A nanobody interface with Tetragenococcus 3-dehydroquinate synthase

This site on Tetragenococcus 3-dehydroquinate synthase mixes charged, aromatic and aliphatic side chains across helices, strands and loops. A nanobody must cover the nonpolar surface while replacing the hydrogen bonds that buried polar groups would otherwise make with water. The structures and binding effects described here, however plausible, are only computed predictions.

Target sequence: MICCSKKIYQNVVFLDQTIVQQQIDEKLLDLQLLIKTGLVSDYSFLQRLFKSFPTRKQLQQSSFIAFVEDAIQLHQHYASIIASYGTTFEKAFYLTENGHLLSAHMKRLLGLLLQLFWNLELNDVTFQIKNFMLWLKKLGYLLELPATLSVGEYLEQVLTLQKEKSMLVLSDIGEIGYRQVADERTVINAIERYQKIISEI

Starting nanobody: QVQLVESGGGLVQAGGSLRLSCAASGSTSNILVMGWYRQAPGKQRDFLAVINKNGRTHYADSVKGRFTISRDNAKNTAYLQMNSLKVEDTAVYYCAALQLGEDDTDYWGQGTQVTVSS

This is the structural model for those sequences.
Amino acid sequence: MICCSKKIYQNVVFLDQTIVQQQIDEKLLDLQLLIKTGLVSDYSFLQRLFKSFPTRKQLQQSSFIAFVEDAIQLHQHYASIIASYGTTFEKAFYLTENGHLLSAHMKRLLGLLLQLFWNLELNDVTFQIKNFMLWLKKLGYLLELPATLSVGEYLEQVLTLQKEKSMLVLSDIGEIGYRQVADERTVINAIERYQKIISEI
Amino acid sequence: QVQLVESGGGLVQAGGSLRLSCAASGSTSNILVMGWYRQAPGKQRDFLAVINKNGRTHYADSVKGRFTISRDNAKNTAYLQMNSLKVEDTAVYYCAALQLGEDDTDYWGQGTQVTVSS
């Protein structure tokens, strides 16, 4: 049985059109999981996604099937690790005033990206983060944190949640390395750098 | 199930060296990463070094150049060579393993004491 788009799709919740005026193409929902799969478990898979879908137009015109089949193989080996990456930042949105109003898939996307930015504060992994974020923007992802989000409250929730289970850290893109208790300064730096890069692209 | 047993701790004079070993047993075929942490009294457990199945390593800044992690995959054993030891390195040293699987579960040893005297 092929668990292609249906399995990937299960991890995505449609936007609440009443509160967040966001529409996300079904392909973008599927691609979000493929991008996460590559970031966490296989850098060459991520590079293939970039080469095949450099913009939204190529994404609309092309089939995902080979990528979904490859992702299924990666999930058979890495499913729990892929699923858990970014979840501390994701859960913090549910617990933060005005953050809980984001759709489920926006919480998941922003949680993934903020954990990646935090990861890059901790080690010397070489990754062209600005080019990556520009690519996501060209694909049509909405990347801004809500203007009404209390960053101080959000930070408190992240720090509280990670006390129960320290966060995963990639030692390289596509390679899980270790767990680390988050330092407040590194989380602050991650959020500030995220906002700066989003303002520049 | 994975069990981790550390050995090689003890008393050493400042400037000296010590080699810690961590032997993994049980269902070891899916161990993705092995690593070392330490905890001084009253402090949080600190990350030191990690090595994956392919031999790639990563180190905390505080120990780069002084500590070296290595791994013998055939023996399912990780080693931490600690050189130029300082009194500040005094702590309980823990081995950890991250296993591939359906659960996101870490395994920890019971720790070995390292004491560096001046």
């Amino acid at each position: 049985m092929i668990c292609c788009s249906k399995k990937i799709y299960q991890n995505v919740v449609f936007l609440d059109q009443t509160i967040v005026q966001q529409q996300i193409d079904e392909k973008l929902l599927d691609l979000q999981l493929l991008i996460k799969t590559g970031l966490v478990s296989d850098y060459s898979f991520l590079q293939r996604l970039f080469k095949s879908f450099p913009t939204r137009k190529q994404l609309q015109q092309s089939s995902f099937i080979a990528f979904v089949e490859d992702a299924i193989q990666l999930h058979q080996h890495y499913a729990s690790i892929i699923a858990s990456y970014g979840t501390t930042f994701e859960k913090a949105f549910y617990l933060t005033e005005n953050g809980h109003l984001l759709s489920a898939h926006m919480k998941r996307l922003l949680g993934l990206l903020l954990q990646l930015f935090w990861n890059l504060e901790l080690n010397d992994v070489t990754f062209q983060i600005k080019n990556f974020m520009l690519w996501l923007k060209k694909l049509g992802y909405l990347l801004e944190l809500p203007a009404t989000l209390s960053v101080g409250e959000y930070l408190e929730q992240v720090l509280t949640l990670q006390k129960e289970k320290s966060m995963l850290v990639l030692s390289d893109i596509g390679e899980i390395g270790y767990r680390q208790v988050a330092d407040e300064r590194t989380v602050i730096n991650a959020i500030e750098r995220y906002q700066k890069i989003i303002s520049e692209i | 199930q994975v069990q981790l047993v550390e050995s090689g701790g003890g008393l050493v004079q400042a400037g000296g060296s010590l080699r810690l070993s961590c032997a993994a047993s049980g269902s070891t075929s899916n161990i993705l990463v092995m690593g070392w942490y330490r905890q001084a009294p009253g402090k949080q457990r600190d990350f030191l070094a990690v090595i994956n199945k392919n031999g790639r390593t990563h180190y905390a800044d505080s120990v780069k150049g002084r500590f070296t992690i290595s791994r013998d995959n055939a023996k399912n054993t990780a080693y931490l060579q600690m050189n130029s030891l300082k009194v500040e390195d005094t702590a309980v040293y823990y081995c950890a393993a991250l296993q591939l699987g359906e659960d996101d579960t870490d395994y920890w040893g019971q720790g070995t004491q390292v004491t560096v005297s001046s």

Numbering is sequential along each chain and follows no antibody scheme. Each candidate carries substitutions in the nanobody and is compared with the parent sequence, the best design so far. The starting nanobody has no reliably modelled binding position.

(1) The first candidate combines L32I in CDR1 with R56L in CDR2, neither original residue having assignable contacts. Predicted binding is essentially unchanged, and the parent stays. Rebranching a nonpolar side chain and removing a positive charge leave the placement unresolved.

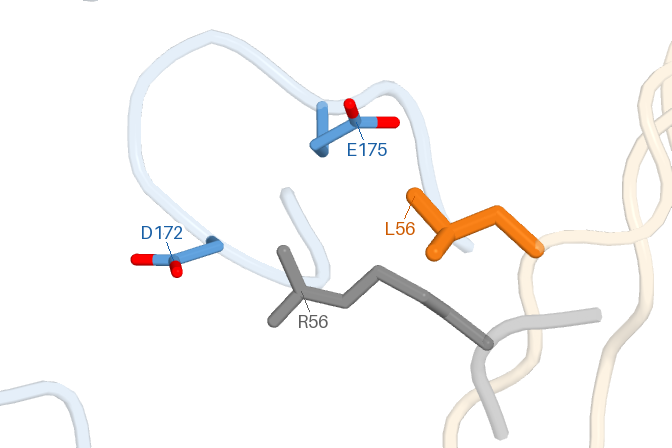
Nanobody R56L near target D172 and E175, with the old side chain gray, the new one orange and target residues blue. Each close-up shows one of several predicted models, with close polar atoms joined by dashes; the text follows the consensus of the predictions, so the two can differ.

(2) V50D in CDR2 and L100R in CDR3 put charges in place of nonpolar residues whose partners are unknown. This candidate is a poorer predicted binder and is discarded. Charges are costly to bury, but without a dependable model that explanation is conjecture.

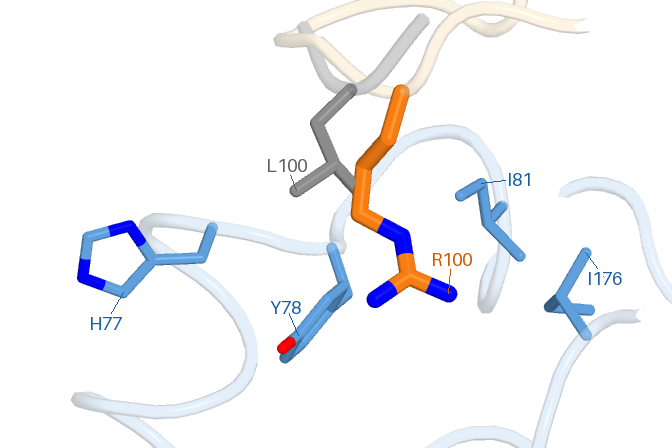
L100R with target H77, Y78, I81 and I176.

(3) V33M/E102D/D103L lengthens a CDR1 side chain and alters the acidic stretch of CDR3, again with no known contacts. The combination is predicted to be deleterious and is dropped. The nanobody remains unplaced, so no structural cause can be given.

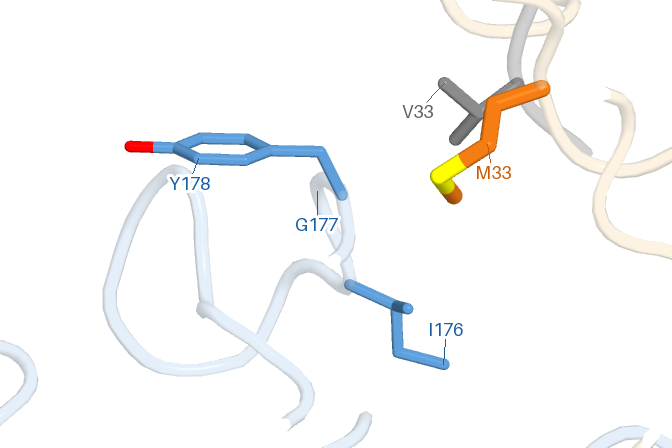
V33M with target I176, G177 and Y178.

(4) R56V/D106G removes a positive charge from CDR2 and a negative one from CDR3 of the unplaced parent. Predicted binding is reduced, and the parent is retained. The model is still too uncertain to implicate either substitution.

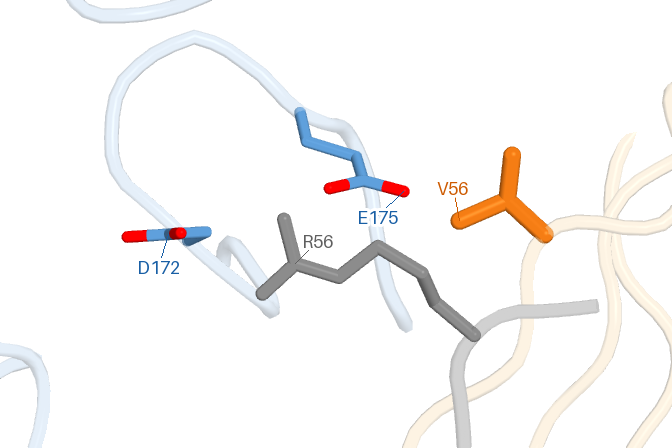
R56V with target D172 and E175.

(5) L32D/L98I/D104S adds a carboxylate to CDR1, removes one from CDR3 and rebranches a leucine, all at positions without established partners. The candidate is a far better predicted binder and becomes the parent. An interface now emerges: D32 rests against target I176, I98 grazes target L168, G177 and R179, and S104 packs against target I81 while its backbone hydrogen-bonds to target S80. Neutral serine may sit beside that helix more easily than aspartate, although the three contributions cannot be separated.

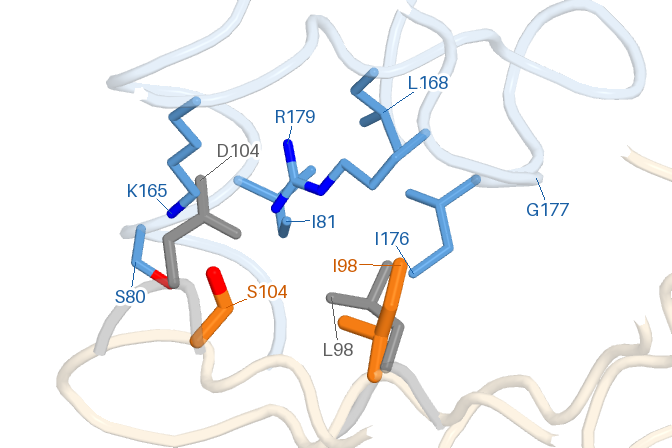
D104S and L98I with target S80, I81, L168, G177 and R179.

(6) D32S/G101L/D103Q replaces the aspartate against target I176 and two CDR3 residues that brush target S80. These changes are expected to hurt greatly and are rejected. No reliable placement survives. Leucine may crowd a loop that needs glycine's flexibility, or the lost carboxylates may matter.

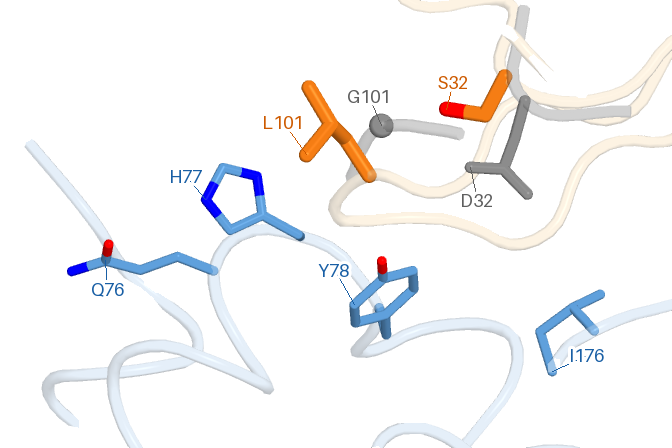
G101L and D32S with target Q76, H77, Y78 and I176.

(7) In N54R/L100V, the CDR2 asparagine has no persistent partner, while the leucine lies against target Y78, I81 and I176. Predicted binding is greatly improved, and both substitutions are carried forward. V100 keeps only Y78, and R54 finds no stable contact. However, nanobody G101 gains a backbone-to-backbone hydrogen bond with target H77, and S104 a hydrogen bond with target S80. CDR3 may settle better against the helix, but the substituted side chains' own contacts do not explain the gain.

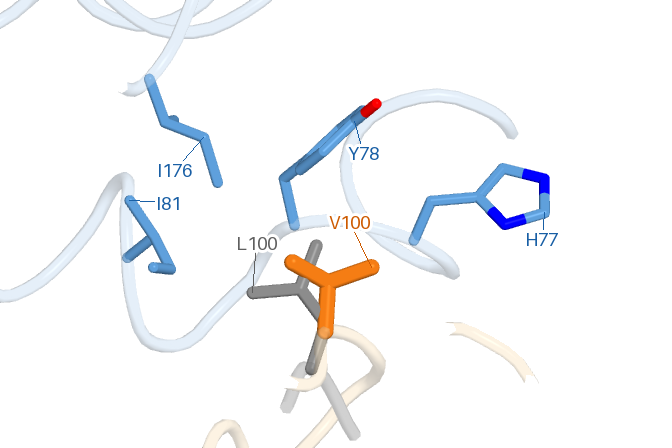
L100V with target H77, Y78, I81 and I176.

(8) H58G/D106F alters a CDR2 histidine packed against target N123, S171 and Y178, and an aspartate salt-bridged to target R179. The pair is predicted to be very harmful and is not kept. G58 holds no lasting contact, and F106 touches R179 without pairing its charge. These losses probably outweigh new bonds from nanobody N52 and R54 to target E175.

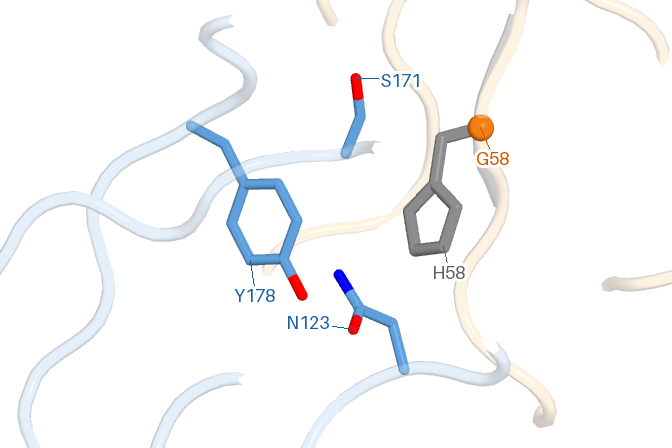
H58G with target N123, S171 and Y178.

(9) H58N/V100L/E102P changes the same histidine, the valine on target Y78, and a glutamate skimming target Q76, A79 and S80. The result is a much poorer predicted binder, so the parent stands. N58 retains S171 and Y178 but loses N123, L100 adds target I176, and P102 makes the same light contacts as glutamate. Loss of the histidine ring or stiffening by proline could be responsible.

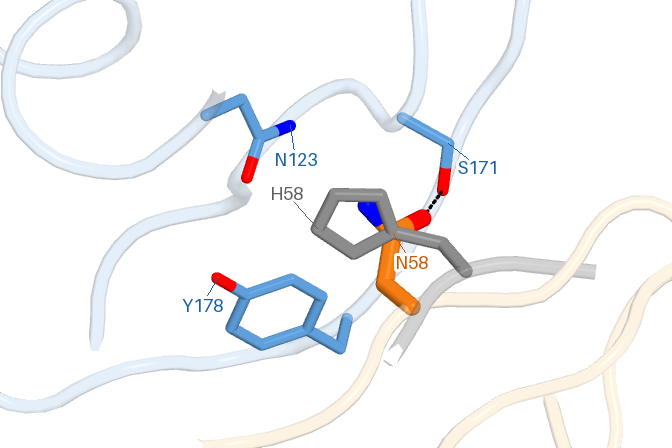
H58N with target N123, S171 and Y178.

(10) R56T/V100N exchanges an arginine salt-bridged to target E175 and the valine on target Y78 for small polar residues. Predicted binding falls sharply, and the candidate is set aside. Its position on the target becomes uncertain, plausibly because an ion pair and a nonpolar contact are surrendered together.

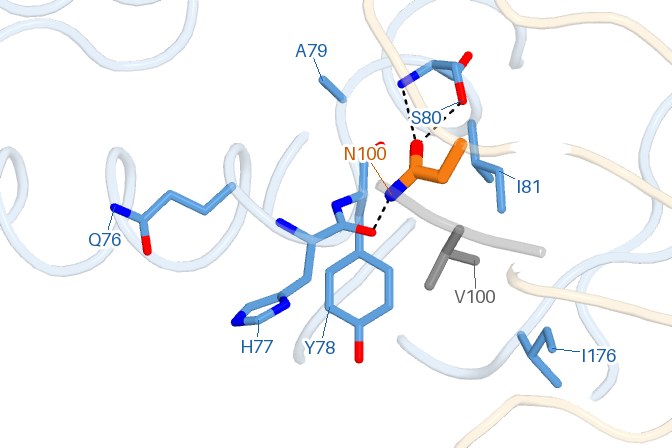
V100N with target H77, Y78, I81 and I176.

(11) V33S/V100L replaces the valines resting on target I176 and Y78, respectively. The pair is predicted to be beneficial and gives the new parent. S33 hydrogen-bonds to the backbone of target G177, while L100 spreads over target H77, Y78 and I81. Nanobody V50 gains packing on target Y178, and N52 bonds to target E175 and the I176 backbone. Closer engagement of this strand seems to offset losing the helix hydrogen bonds gained in candidate 7. Leucine's return in both this candidate and candidate 9 shows that it does not decide the outcome alone.

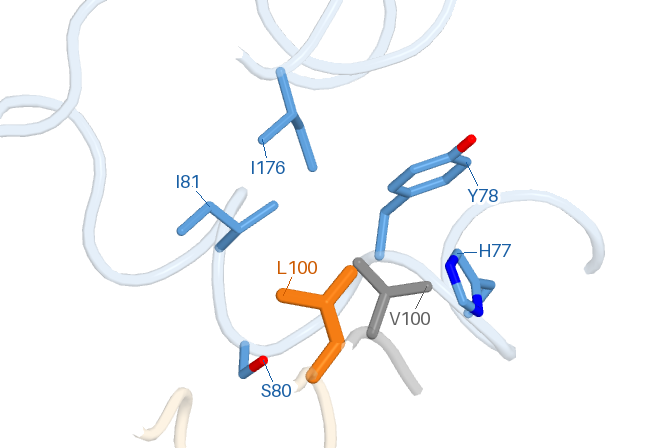
V100L with target H77, Y78, S80, I81 and I176.

(12) H58T/I98N targets the histidine, now hydrogen-bonded to target N123 and still packed on S171 and Y178, and the isoleucine against target R179. The substitutions are expected to hurt badly and are discarded. The model no longer settles on a binding position. Threonine probably cannot span the histidine's site, and asparagine poorly replaces nonpolar packing.

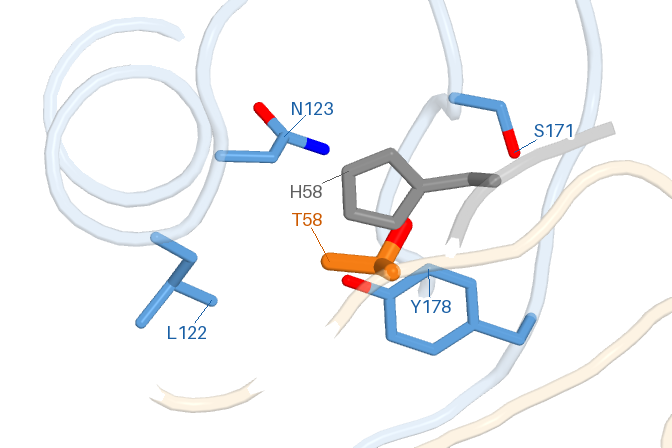
H58T with target L122, N123, S171 and Y178.

(13) N52D/R56N/S104R changes three polar anchors: N52 bonds to target E175 and the I176 backbone, R56 now pairs with target D172, and S104 bonds to target R179. Predicted binding is strongly reduced, leaving the parent in place. D52 brings negative charge close to E175, N56 only grazes that glutamate, and R104 has no consistent partner. Repulsion and a lost salt bridge likely make CDR2 a poor match for this acidic strand.

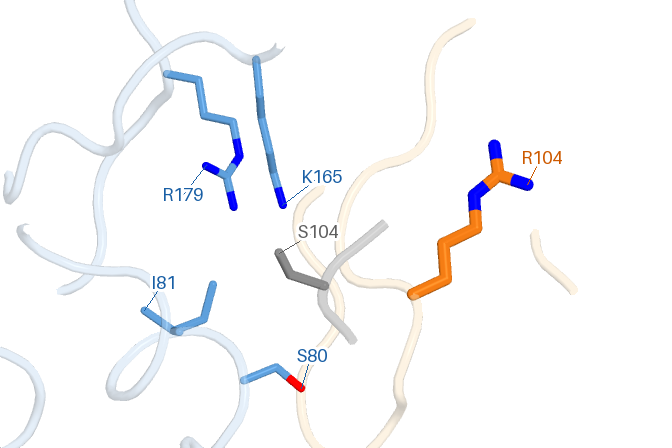
S104R with target S80, I81, K165 and R179.

(14) D32L/R54N restores two starting residues. In the parent, D32 hydrogen-bonds to target H77, while R54 salt-bridges target E175 and bonds to target Y78 and the S41 and G174 backbones. The reversion is predicted to be highly deleterious and is rejected. L32 packs on target I176, and N54 scarcely reaches E175. Asparagine presumably lacks the length and charge to sustain arginine's network, while leucine cannot bond to H77.

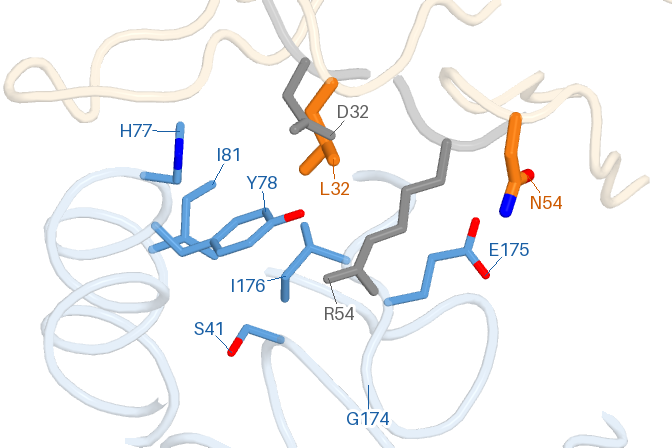
R54N and D32L with target S41, H77, Y78, G174, E175 and I176.

(15) D32V/H58N replaces the aspartate bonded to target H77 and the histidine bonded to target N123. This candidate is a poorer predicted binder and is not adopted. V32 lies against target I176, while N58 bonds to N123 and target S171 and still packs on target Y178. Asparagine thus offers a partial replacement here, but the H77 bond is lost, as are nanobody N52 and R54 bonds to the target I176 and S41 backbones, which may explain the decline.

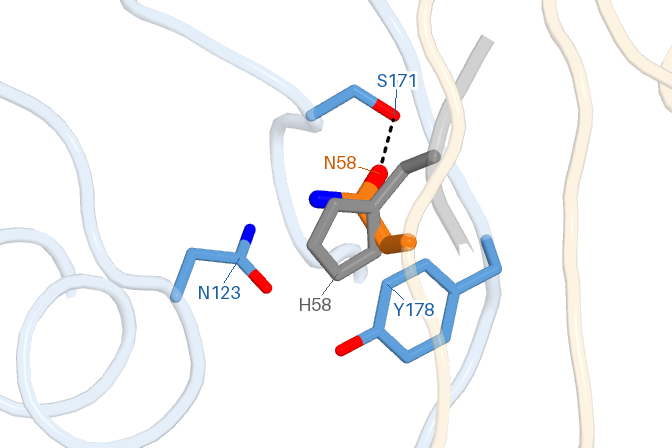
H58N with target N123, S171 and Y178.

(16) D32N/S104V alters the residues hydrogen-bonded to target H77 and R179, respectively. Predicted binding is much reduced, and the parent is kept. N32 bonds instead to the target I176 backbone, while V104 packs on target S80 and I81 and bonds through its backbone to target K165. Nanobody N52 and R54 lose their bonds to the target backbone, suggesting that the new contacts come at the cost of a shifted CDR2.

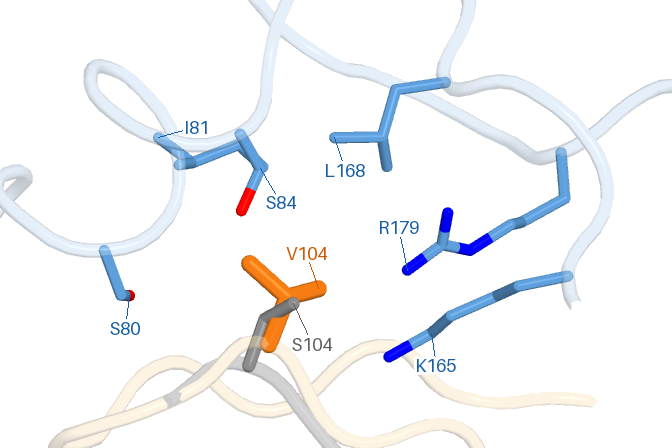
S104V with target S80, I81, K165 and R179.

The best design is candidate 11, which carries L32D/V33S/N54R/L98I/D104S. It is a far better predicted binder than the start and has a confidently modelled interface.

Final nanobody: QVQLVESGGGLVQAGGSLRLSCAASGSTSNIDSMGWYRQAPGKQRDFLAVINKRGRTHYADSVKGRFTISRDNAKNTAYLQMNSLKVEDTAVYYCAAIQLGEDSTDYWGQGTQVTVSS

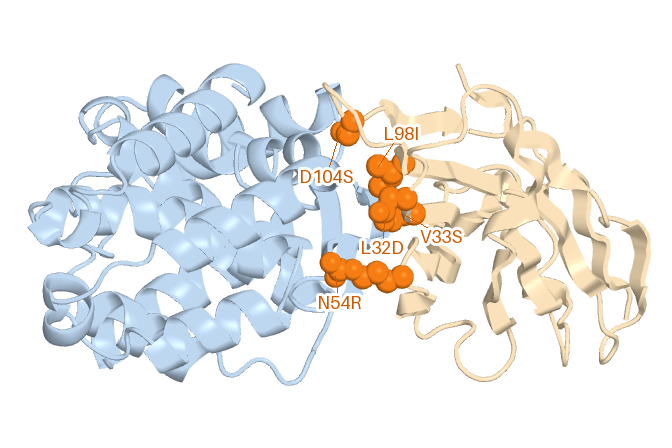
The final complex, with the target pale blue, the nanobody pale orange and side chains that differ from the start as orange spheres.

The predictions favor a binder that follows the target strand from S171 to R179 while resting CDR3 on the neighboring helix. Since substitutions were always combined, individual preferences remain inferences. Target D172 and E175 suit long, positive side chains at nanobody positions 56 and 54, with neutral asparagine at 52. Target R179 suits aspartate at 106, serine at 104 and nonpolar isoleucine at 98. Aspartate at 32 serves target H77, and a small hydroxyl at 33 reaches the target G177 backbone.

Nanobody H58, V50 and framework F47 cover target Y178, while framework Y37 bonds to the target R179 backbone. On the helix, the predictions favor leucine or valine at 100 against target Y78, followed by glycine at 101. They argue against negative charge beside target E175, polar or charged residues at 100, smaller replacements for H58, and trading the hydrogen bonds of D32, R54 and S104 for nonpolar packing or lighter contact.